The target was VanB, the oxidoreductase of bacterial vanillate O-demethylase: MDNTEYSDRIERSVVIQASRGRVWRALTSAEEFGRWFGVDLKGQTFVAGQQTRGQTIYPGYEHMKFDVVVERIEAMDVFSFRWHPYAVDPTVDYSQEPATLVTFTLTEAPRNGTLLAVVESGFDHVPAHRRLEAFGMNSRAWEYQMNNIGQYIATYPGEQGRR

The starting binder was a nanobody (VHH): QLQLVESGGGLVQAGGSMRLSCAASGTISDYMMGWHRQAPGKQRELVARINNGVIHYDDSVKGRFTISRDNTKNTVYLQMNSLKVEDTAVYYCAAEKQKEPVFSGFWETYWGQGTQVTVSS

Backbone model:
Amino acid sequence: MDNTEYSDRIERSVVIQASRGRVWRALTSAEEFGRWFGVDLKGQTFVAGQQTRGQTIYPGYEHMKFDVVVERIEAMDVFSFRWHPYAVDPTVDYSQEPATLVTFTLTEAPRNGTLLAVVESGFDHVPAHRRLEAFGMNSRAWEYQMNNIGQYIATYPGEQGRR
Amino acid sequence: QLQLVESGGGLVQAGGSMRLSCAASGTISDYMMGWHRQAPGKQRELVARINNGVIHYDDSVKGRFTISRDNTKNTVYLQMNSLKVEDTAVYYCAAEKQKEPVFSGFWETYWGQGTQVTVSS
């Protein structure tokens, strides 16, 4: 089939007109991450090597949990975690599958902006029978979420800290 | 319900250019807008998407096609340059909005009826 063309990666980016520190906080404060991502992470802290779990904020979707293992937190530079892509079937225990890796990176952009990039990698290890669908659904979702975090930051640009 | 109507298709020689338009019956500013195409005997495939400043192109059209939108006219455009015979297809406009959790696979989606693009050698 197709997926052996690669470790098929999703790569998306957005330029956000905000400081690197502001974008970093939106990514790595668990409560803020949850606000733009659509999950309840109040009272939680992302910790490298540890699991973070949260519920979607949408009633009726309790079976769809945010459930990641944080991998890297390299201040102002890289934030990454592992999860299971498109894990929407409540009858399936996805913990038996290899995880994909979601990696956010920050670099400079013109006019004091920040280039935020997301890469989800490791789709070549998702079981073949669902790999193409998981890749396609997550690709669409990351396009949407890159806009969501940009809009979130535009709405909540931060106090005083802008220099 | 949002209605989408494509226009601008037709016959064009290879190497030529064509601009497609998609007129929406209502406000599109909250939608992720896109163009898809379906060639004879093939499955429909994504060509381009635009969600405010976030743009994605299929590799087969990068550098040749440009998607843009005008929210004041509720219109999305696809500028197609350096057209190839392989670009021959019915082109569909799509509007997509998050319905429930983003990674749920449930999207509010509207499709146009399509416009034929034929690229002759």
């Amino acid at each position: 089939m197709d997926n052996t063309e690669y470790s098929d990666r999703i790569e998306r980016s957005v330029v956000i007109q905000a400081s690197r520190g502001r974008v970093w906080r939106a990514l790595t404060s668990a409560e803020e991450f949850g606000r733009w991502f659509g999950v309840d992470l109040k009272g939680q802290t992302f910790v490298a090597g540890q699991q973070t779990r949260g519920q979607t904020i949408y009633p009726g979707y309790e079976h769809m949990k945010f459930d990641v293992v944080v991998e890297r937190i390299e201040a102002m530079d890289v934030f990454s975690f592992r999860w299971h892509p498109y894990a929407v079937d409540p009858t399936v225990d996805y913990s038996q599958e290899p995880a994909t890796l979601v990696t956010f990176t920050l670099t400079e952009a013109p006019r004091n902006g920040t280039l935020l990039a997301v890469v989800e990698s490791g789709f070549d290890h998702v079981p073949a029978h669902r790999r193409l669908e998981a890749f396609g659904m997550n690709s669409r979702a990351w396009e949407y979420q890159m806009n969501n975090i940009g809009q979130y930051i535009a709405t909540y640009p931060g106090e005083q800290g802008r220099r | 319900q949002l209605q989408l109507v494509e226009s601008g298709g037709g016959l064009v020689q290879a190497g030529g250019s064509m601009r497609l338009s998609c007129a929406a019956s209502g406000t599109i500013s909250d939608y992720m807008m896109g163009w898809h195409r379906q060639a004879p005997g093939k499955q429909r495939e994504l060509v381009a998407r635009i969600n405010n400043g976030v743009i994605h192109y299929d590799d087969s059209v990068k550098g040749r096609f440009t998607i843009s939108r005008d929210n004041t006219k509720n219109t999305v455009y696809l500028q197609m340059n350096s057209l190839k015979v392989e670009d021959t297809a019915v082109y569909y406009c799509a509007a997509e909005k998050q319905k429930e959790p983003v990674f749920s696979g449930f999207w509010e989606t509207y499709w146009g009826q399509g416009t034929q693009v034929t690229v002759s050698s």

The site centred on a target helix running from Met137 to Asn147, flanked by strand residues Arg12 and Val14 and by loops bearing Tyr58, Tyr61, Met64 and Tyr86. The binder's CDR2 lay against target Glu143 and Asn147, and its CDR1 met target Arg140 and Tyr144. CDR3 reached from the helix to the loops, placing binder Phe103 among target Phe37, Trp83 and Trp142.

Residues are numbered sequentially along each chain, not by an antibody scheme. All structures and binding outcomes here were predicted by computer, not measured.

## Candidate 1: position 52

Changing binder Asn52 to Glu sent computed binding sharply down. This CDR2 asparagine had rested against target Asn147 and hydrogen-bonded to it. The variant could not be placed reliably, so a poor fit for the longer, charged side chain was only an inference.

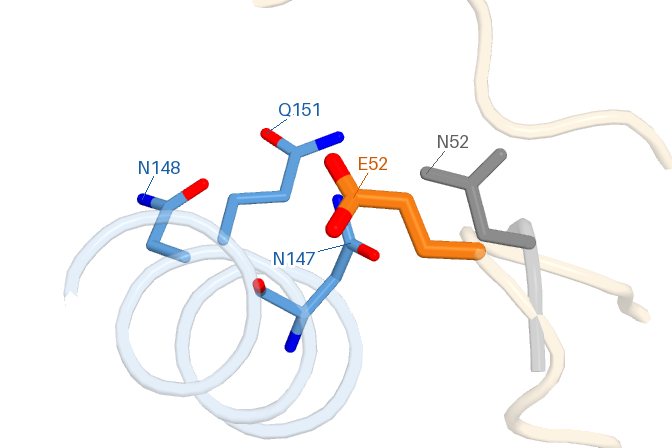
Asn52 to Glu, laid onto the earlier pose, with the old side chain in gray, the new one in orange and target Asn147, Asn148 and Gln151 in blue. Throughout, dashed lines are the polar contacts of just the one model drawn; the discussion ignores those that don't recur across predictions.

## Candidate 2: positions 56 and 100

Binder His56 to Phe with Glu100 to Ala was predicted to be harmful. In CDR2, the histidine had touched target Arg12 and Glu143, while the CDR3 glutamate had touched target Tyr61. No dependable pose emerged, and neither substitution could be blamed alone.

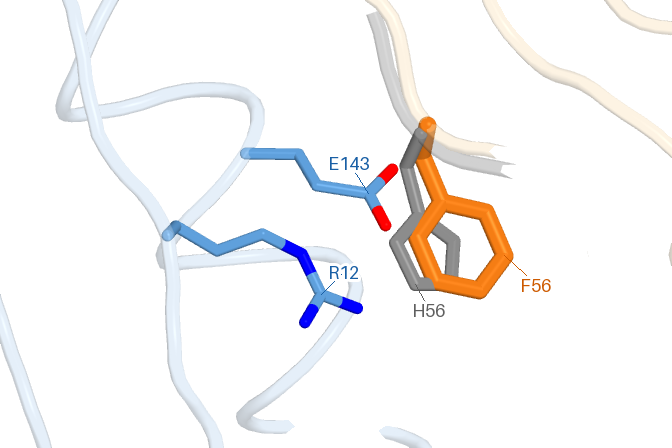
His56 to Phe, overlaid on the earlier pose beside target Arg12 and Glu143.

## Candidate 3: positions 100 and 106

With binder Glu100 to Val and Phe106 to Pro, both in CDR3, computed binding rose greatly. Both old residues had contacted target Tyr61. Their replacements kept that contact, and the valine also reached target Tyr58. The pose shifted: binder Val102 gained target Thr56 and Met64, binder Ser104 gained target Tyr86, and binder Pro101 left target Thr56 and Tyr61.

Valine may have suited the tyrosine rings better than a carboxylate, and proline may have stiffened the loop, but their effects were not separated. Both were carried forward.

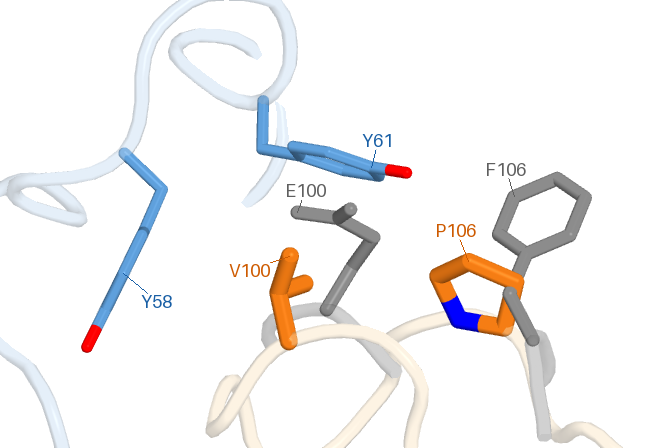
Glu100 to Val and Phe106 to Pro, with target Tyr58 and Tyr61.

## Candidate 4: position 98

Binder Gln98 to Arg was predicted to be harmless but brought no clear gain. Either side chain lay against target Tyr144, suggesting that this CDR3 contact did not depend on charge. Binder Arg49 lost packing against target Glu143, as did binder Trp107 against target Ala141. Glutamine stayed.

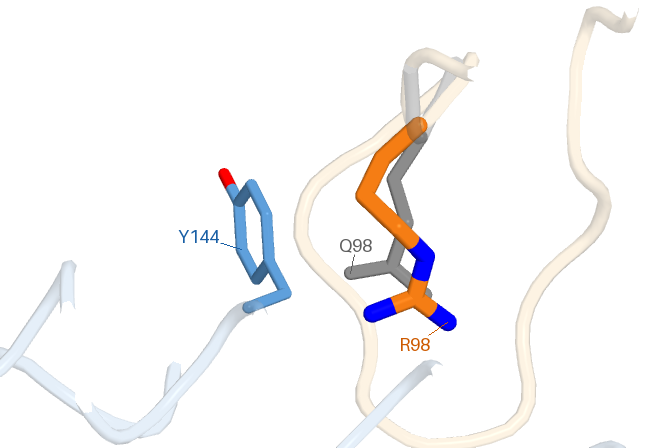
Gln98 to Arg beside target Tyr144.

## Candidate 5: positions 96 and 107

Together, binder Glu96 to Arg and Trp107 to Gln were expected to hurt badly. The glutamate had formed a salt bridge with target Arg140, and the tryptophan had covered target Arg140, Ala141 and Tyr144. In a different pose, the new arginine hydrogen-bonded to the backbone of target Pro59, and the glutamine grazed target Tyr61. Charge reversal, loss of the large ring, or both may have dislodged CDR3.

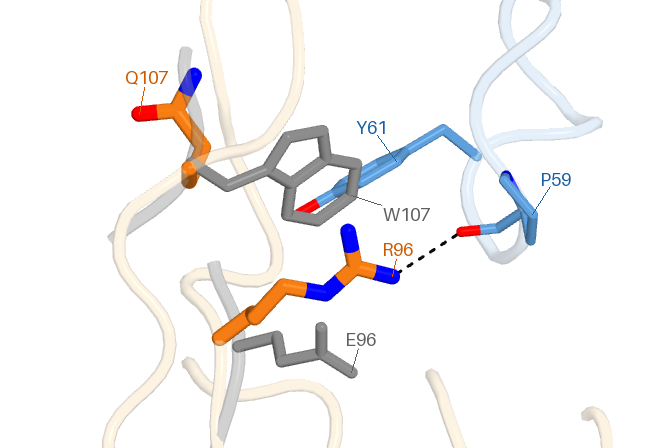
Trp107 to Gln and Glu96 to Arg near target Pro59 and Tyr61, with the old binder laid onto the new pose.

## Candidate 6: position 56

Computed binding went down with binder His56 to Leu. Histidine had packed against target Arg12, whereas leucine only brushed it and target Glu143. Binder Val54 also lost target Glu143 and Met146, and binder Arg49 came off target Arg140. A branched side chain seemed to seat CDR2 less well than a flat ring.

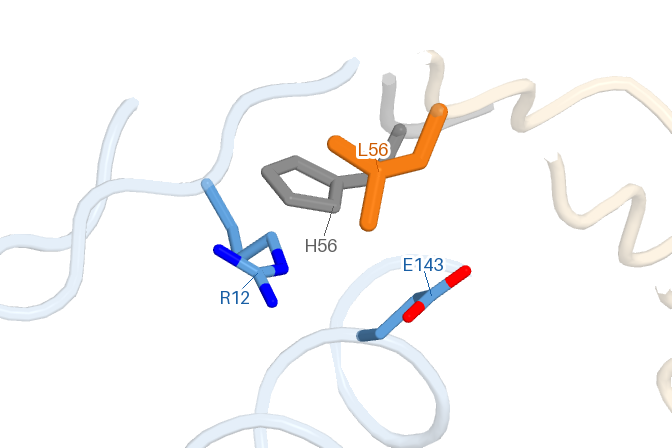
His56 to Leu with target Arg12 and Glu143.

## Candidate 7: position 32

Binder Met32 to Tyr, in CDR1, was predicted to be very harmful. Methionine had lain against target Arg140 and Glu143. Its flexible chain may have fitted the helix where a rigid ring could not, although the variant gave no trustworthy pose in which to check this.

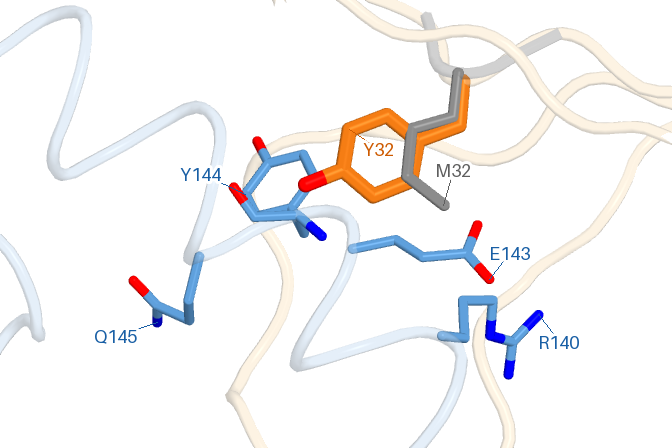
Met32 to Tyr, placed on the earlier pose with target Arg140, Glu143, Tyr144 and Gln145.

## Candidate 8: positions 54 and 101

Pairing binder Val54 to Leu with Pro101 to Val lowered computed binding steeply. The original valine had nestled among target Val14, Glu143, Met146 and Asn147, and the proline had met target Tyr58. Crowding at CDR2 or a looser CDR3 was plausible, but the variant's placement was too uncertain to tell.

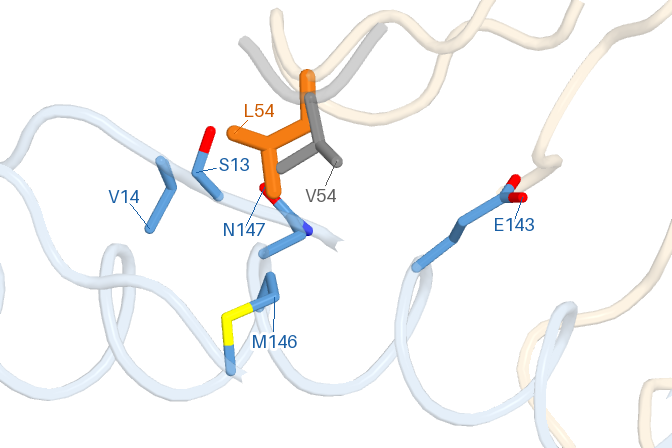
Val54 to Leu, superposed on the earlier pose among target Ser13, Val14, Glu143, Met146 and Asn147.

## Candidate 9: position 52

Binder Asn52 to Gly was expected to help. Glycine gave up the hydrogen bond to target Asn147 and hardly reached that residue, so the contacts did not explain the gain. Given the earlier glutamate result, this part of CDR2 may have preferred a small residue with a freer backbone. Gly52 joined the best design so far.

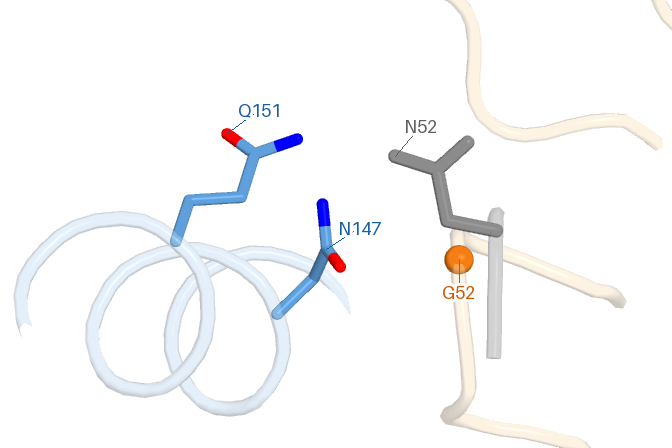
Asn52 to Gly near target Asn147 and Gln151.

## Candidate 10: positions 32 and 49

A large drop in computed binding followed binder Met32 to Tyr with Arg49 to Lys. Both original residues had packed against target Arg140 and Glu143, and the arginine had formed a salt bridge with the latter. The new pose was unreliable. Tyrosine alone had already been predicted to hurt badly, so the lysine's effect remained unknown.

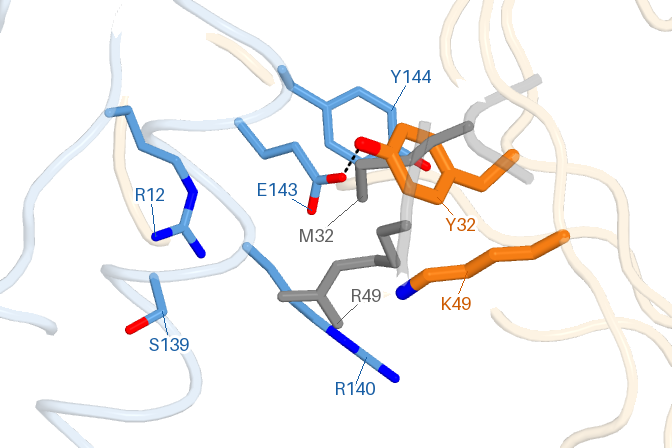
Met32 to Tyr and Arg49 to Lys, with target Arg12, Ser139, Arg140, Glu143 and Tyr144.

## Candidate 11: positions 51, 53 and 105

Binder Asn51 to Ile, Gly53 to Gln and Gly105 to Ala together raised computed binding. Isoleucine traded a hydrogen bond to the backbone of target Glu143 for contact with target Tyr144, while staying against target Asn147. Glutamine only skimmed that asparagine. Alanine met target Tyr61, where glycine had merely grazed target Met64.

Target Tyr144 also gained binder Met32 and lost binder Gln98, and binder Pro106 left target Tyr61. Added nonpolar contact with the tyrosines could explain the gain, though no substitution was isolated. All three were kept.

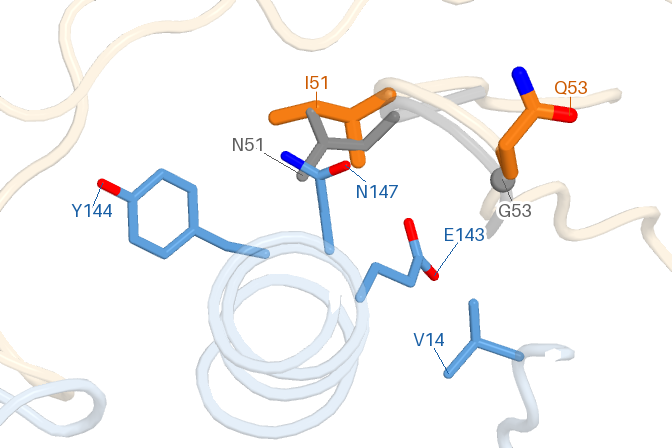
Asn51 to Ile and Gly53 to Gln, with target Val14, Glu143, Tyr144 and Asn147.

## Candidate 12: position 56

On its own, binder His56 to Phe left computed binding about level. Phenylalanine stayed against target Arg12 but lost histidine's hydrogen bond to it and the contact with target Glu143. A possible repulsion between binder Asp58 and target Glu5 also disappeared. A flat ring against the arginine appeared sufficient in this background, but histidine was retained.

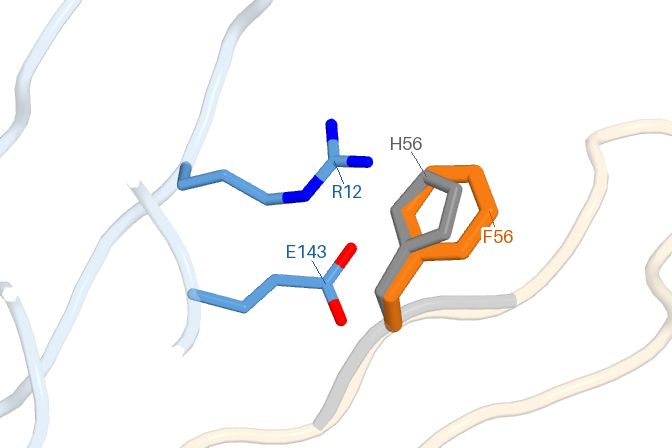
His56 to Phe next to target Arg12 and Glu143.

## Candidate 13: position 49

Changing binder Arg49 to Tyr was predicted to do considerable harm. Tyrosine touched target Glu143 but could not keep the salt bridge, and contact with target Arg140 vanished. Target Glu143 also gained binder Ile51 and lost binder His56. The charge pair was probably worth more than relief from the nearby positive charges of target Arg12 and Arg140.

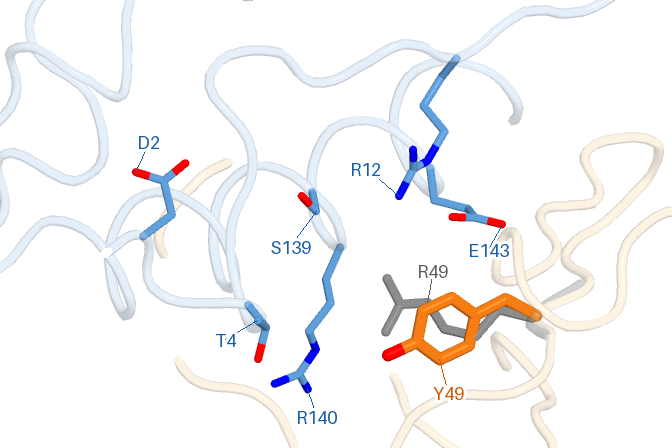
Arg49 to Tyr among target residues including Arg12, Ser139, Arg140 and Glu143.

## Candidate 14: positions 51 and 104

Computed binding fell a long way with binder Ile51 to Leu and Ser104 to Leu. Binder Leu51 still met target Tyr144 and Asn147, though binder Met32 lost that tyrosine. Serine had touched only target Tyr86, and its replacement added target Val88, Met137 and Asn138. The wider contact did not explain the fall; crowding or altered shape at either position was possible.

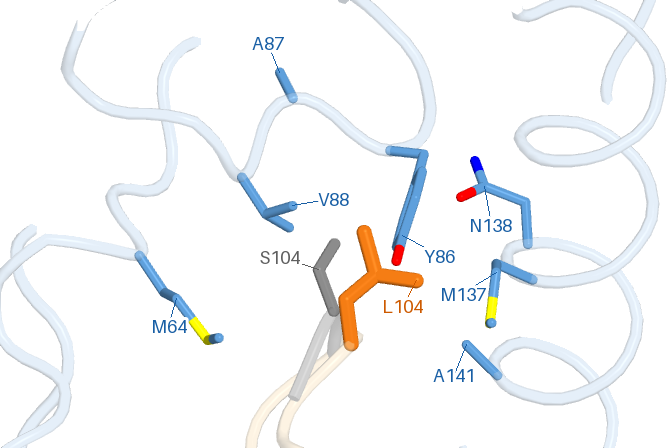
Ser104 to Leu, with target residues including Met64, Tyr86, Val88, Met137 and Asn138.

## Candidate 15: positions 56, 104 and 107

The combination of binder His56 to Leu, Ser104 to Tyr and Trp107 to Phe was expected to hurt severely. Leucine lost the hydrogen bond to target Arg12. Tyrosine spread beyond target Tyr86 to Met64, Val88 and Asn138, while phenylalanine kept target Arg140 and Tyr144 and added Met137.

Binder Arg49 and Glu96 lost packing against target Arg140, and binder Val100 left target Tyr58. Leucine had been unfavorable alone, but the share of each substitution here was unresolved.

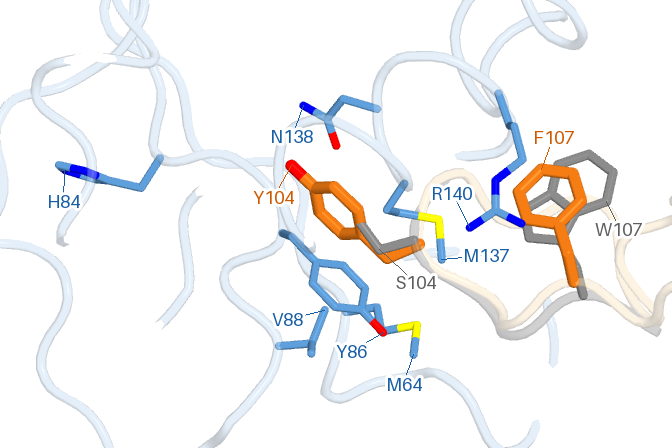
Ser104 to Tyr and Trp107 to Phe, with target residues including Met64, Tyr86, Val88, Met137 and Arg140.

## Candidate 16: positions 49 and 101

Binder Arg49 to Asn with Pro101 to Leu brought computed binding down. Asparagine replaced the salt bridge to target Glu143 with a hydrogen bond. Leucine kept proline's contact with target Tyr58 and reached target Phe37 and Gly38. Binder Met32 lost target Tyr144, and binder His56 lost target Glu143. The missing charge pair was again a plausible cause, although leucine's part was not isolated.

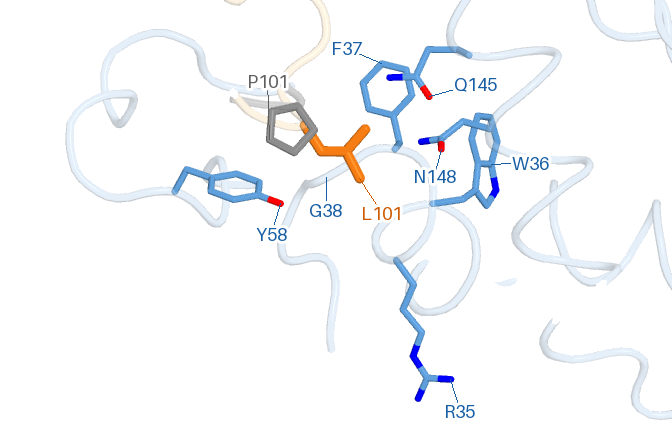
Pro101 to Leu near target residues including Phe37, Gly38 and Tyr58.

## Candidate 17: positions 51, 100 and 104

Binder Ile51 to Pro, Val100 to Ala and Ser104 to Thr were jointly predicted to be highly harmful. Proline stayed on target Asn147 but exchanged target Tyr144 for Glu143. Alanine kept target Tyr58 and Tyr61, and threonine added target Val88 to Tyr86. Binder Met32 and Val54 both lost target Glu143. Proline may have distorted CDR2, but a smaller residue at 100 or a branched one at 104 could also have contributed.

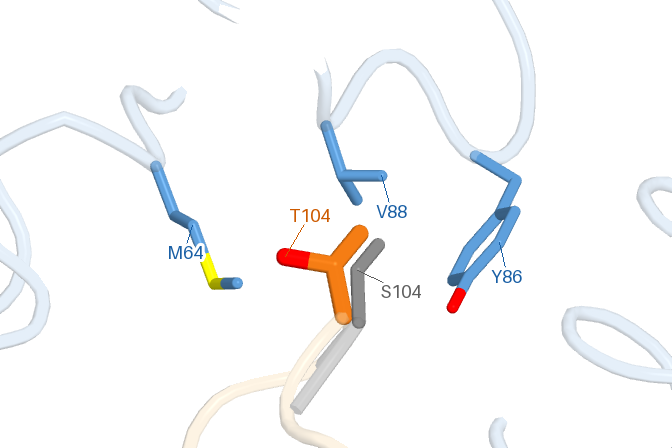
Ser104 to Thr beside target Met64, Tyr86 and Val88.

## The best design and the target's preferences

Candidate 11 was the best overall: QLQLVESGGGLVQAGGSMRLSCAASGTISDYMMGWHRQAPGKQRELVARIIGQVIHYDDSVKGRFTISRDNTKNTVYLQMNSLKVEDTAVYYCAAEKQKVPVFSAPWETYWGQGTQVTVSS

It carried Asn51 to Ile, Asn52 to Gly, Gly53 to Gln, Glu100 to Val, Gly105 to Ala and Phe106 to Pro. Its computed binding was far above that of the start, and its interface was modelled with confidence.

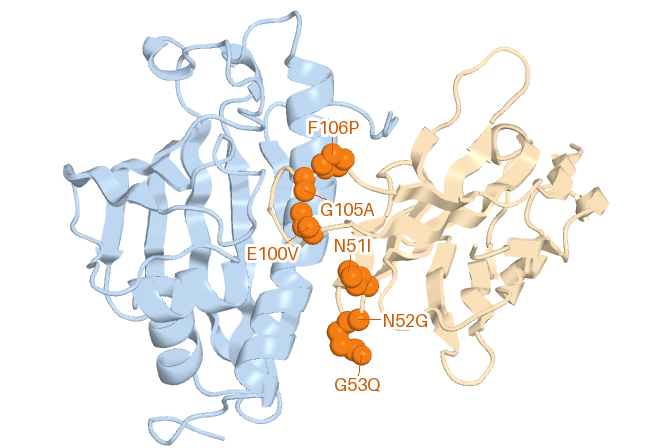
The whole final complex, with the target in pale blue, the binder in pale orange and side chains that differ from the start as orange spheres.

Along the target helix, the predictions favored complementary charges, with binder Arg49 facing target Glu143 and binder Glu96 facing target Arg140. Nonpolar packing from binder Met32, Ile51, Val54 and Trp107 surrounded these pairs. Nearby, the predictions favored glycine at binder position 52 and a flat ring at 56 against target Arg12.

In CDR3, they favored compact nonpolar residues, such as binder Val100 and Ala105, against target Tyr58 and Tyr61, though this evidence came from combined substitutions. Binder Val102 lay against the same loop and binder Phe103 filled the aromatic pocket, but neither was varied.

The clearest things to avoid in the binder were tyrosine at 32 or 49, glutamate at 52 and leucine at 56, each of which lowered computed binding alone. Enlarging Ser104 or replacing Ile51, Val54, Glu96, Pro101 or Trp107 was tested only in combinations, all predicted to hurt, so the predictions more tentatively favored leaving those binder residues in place.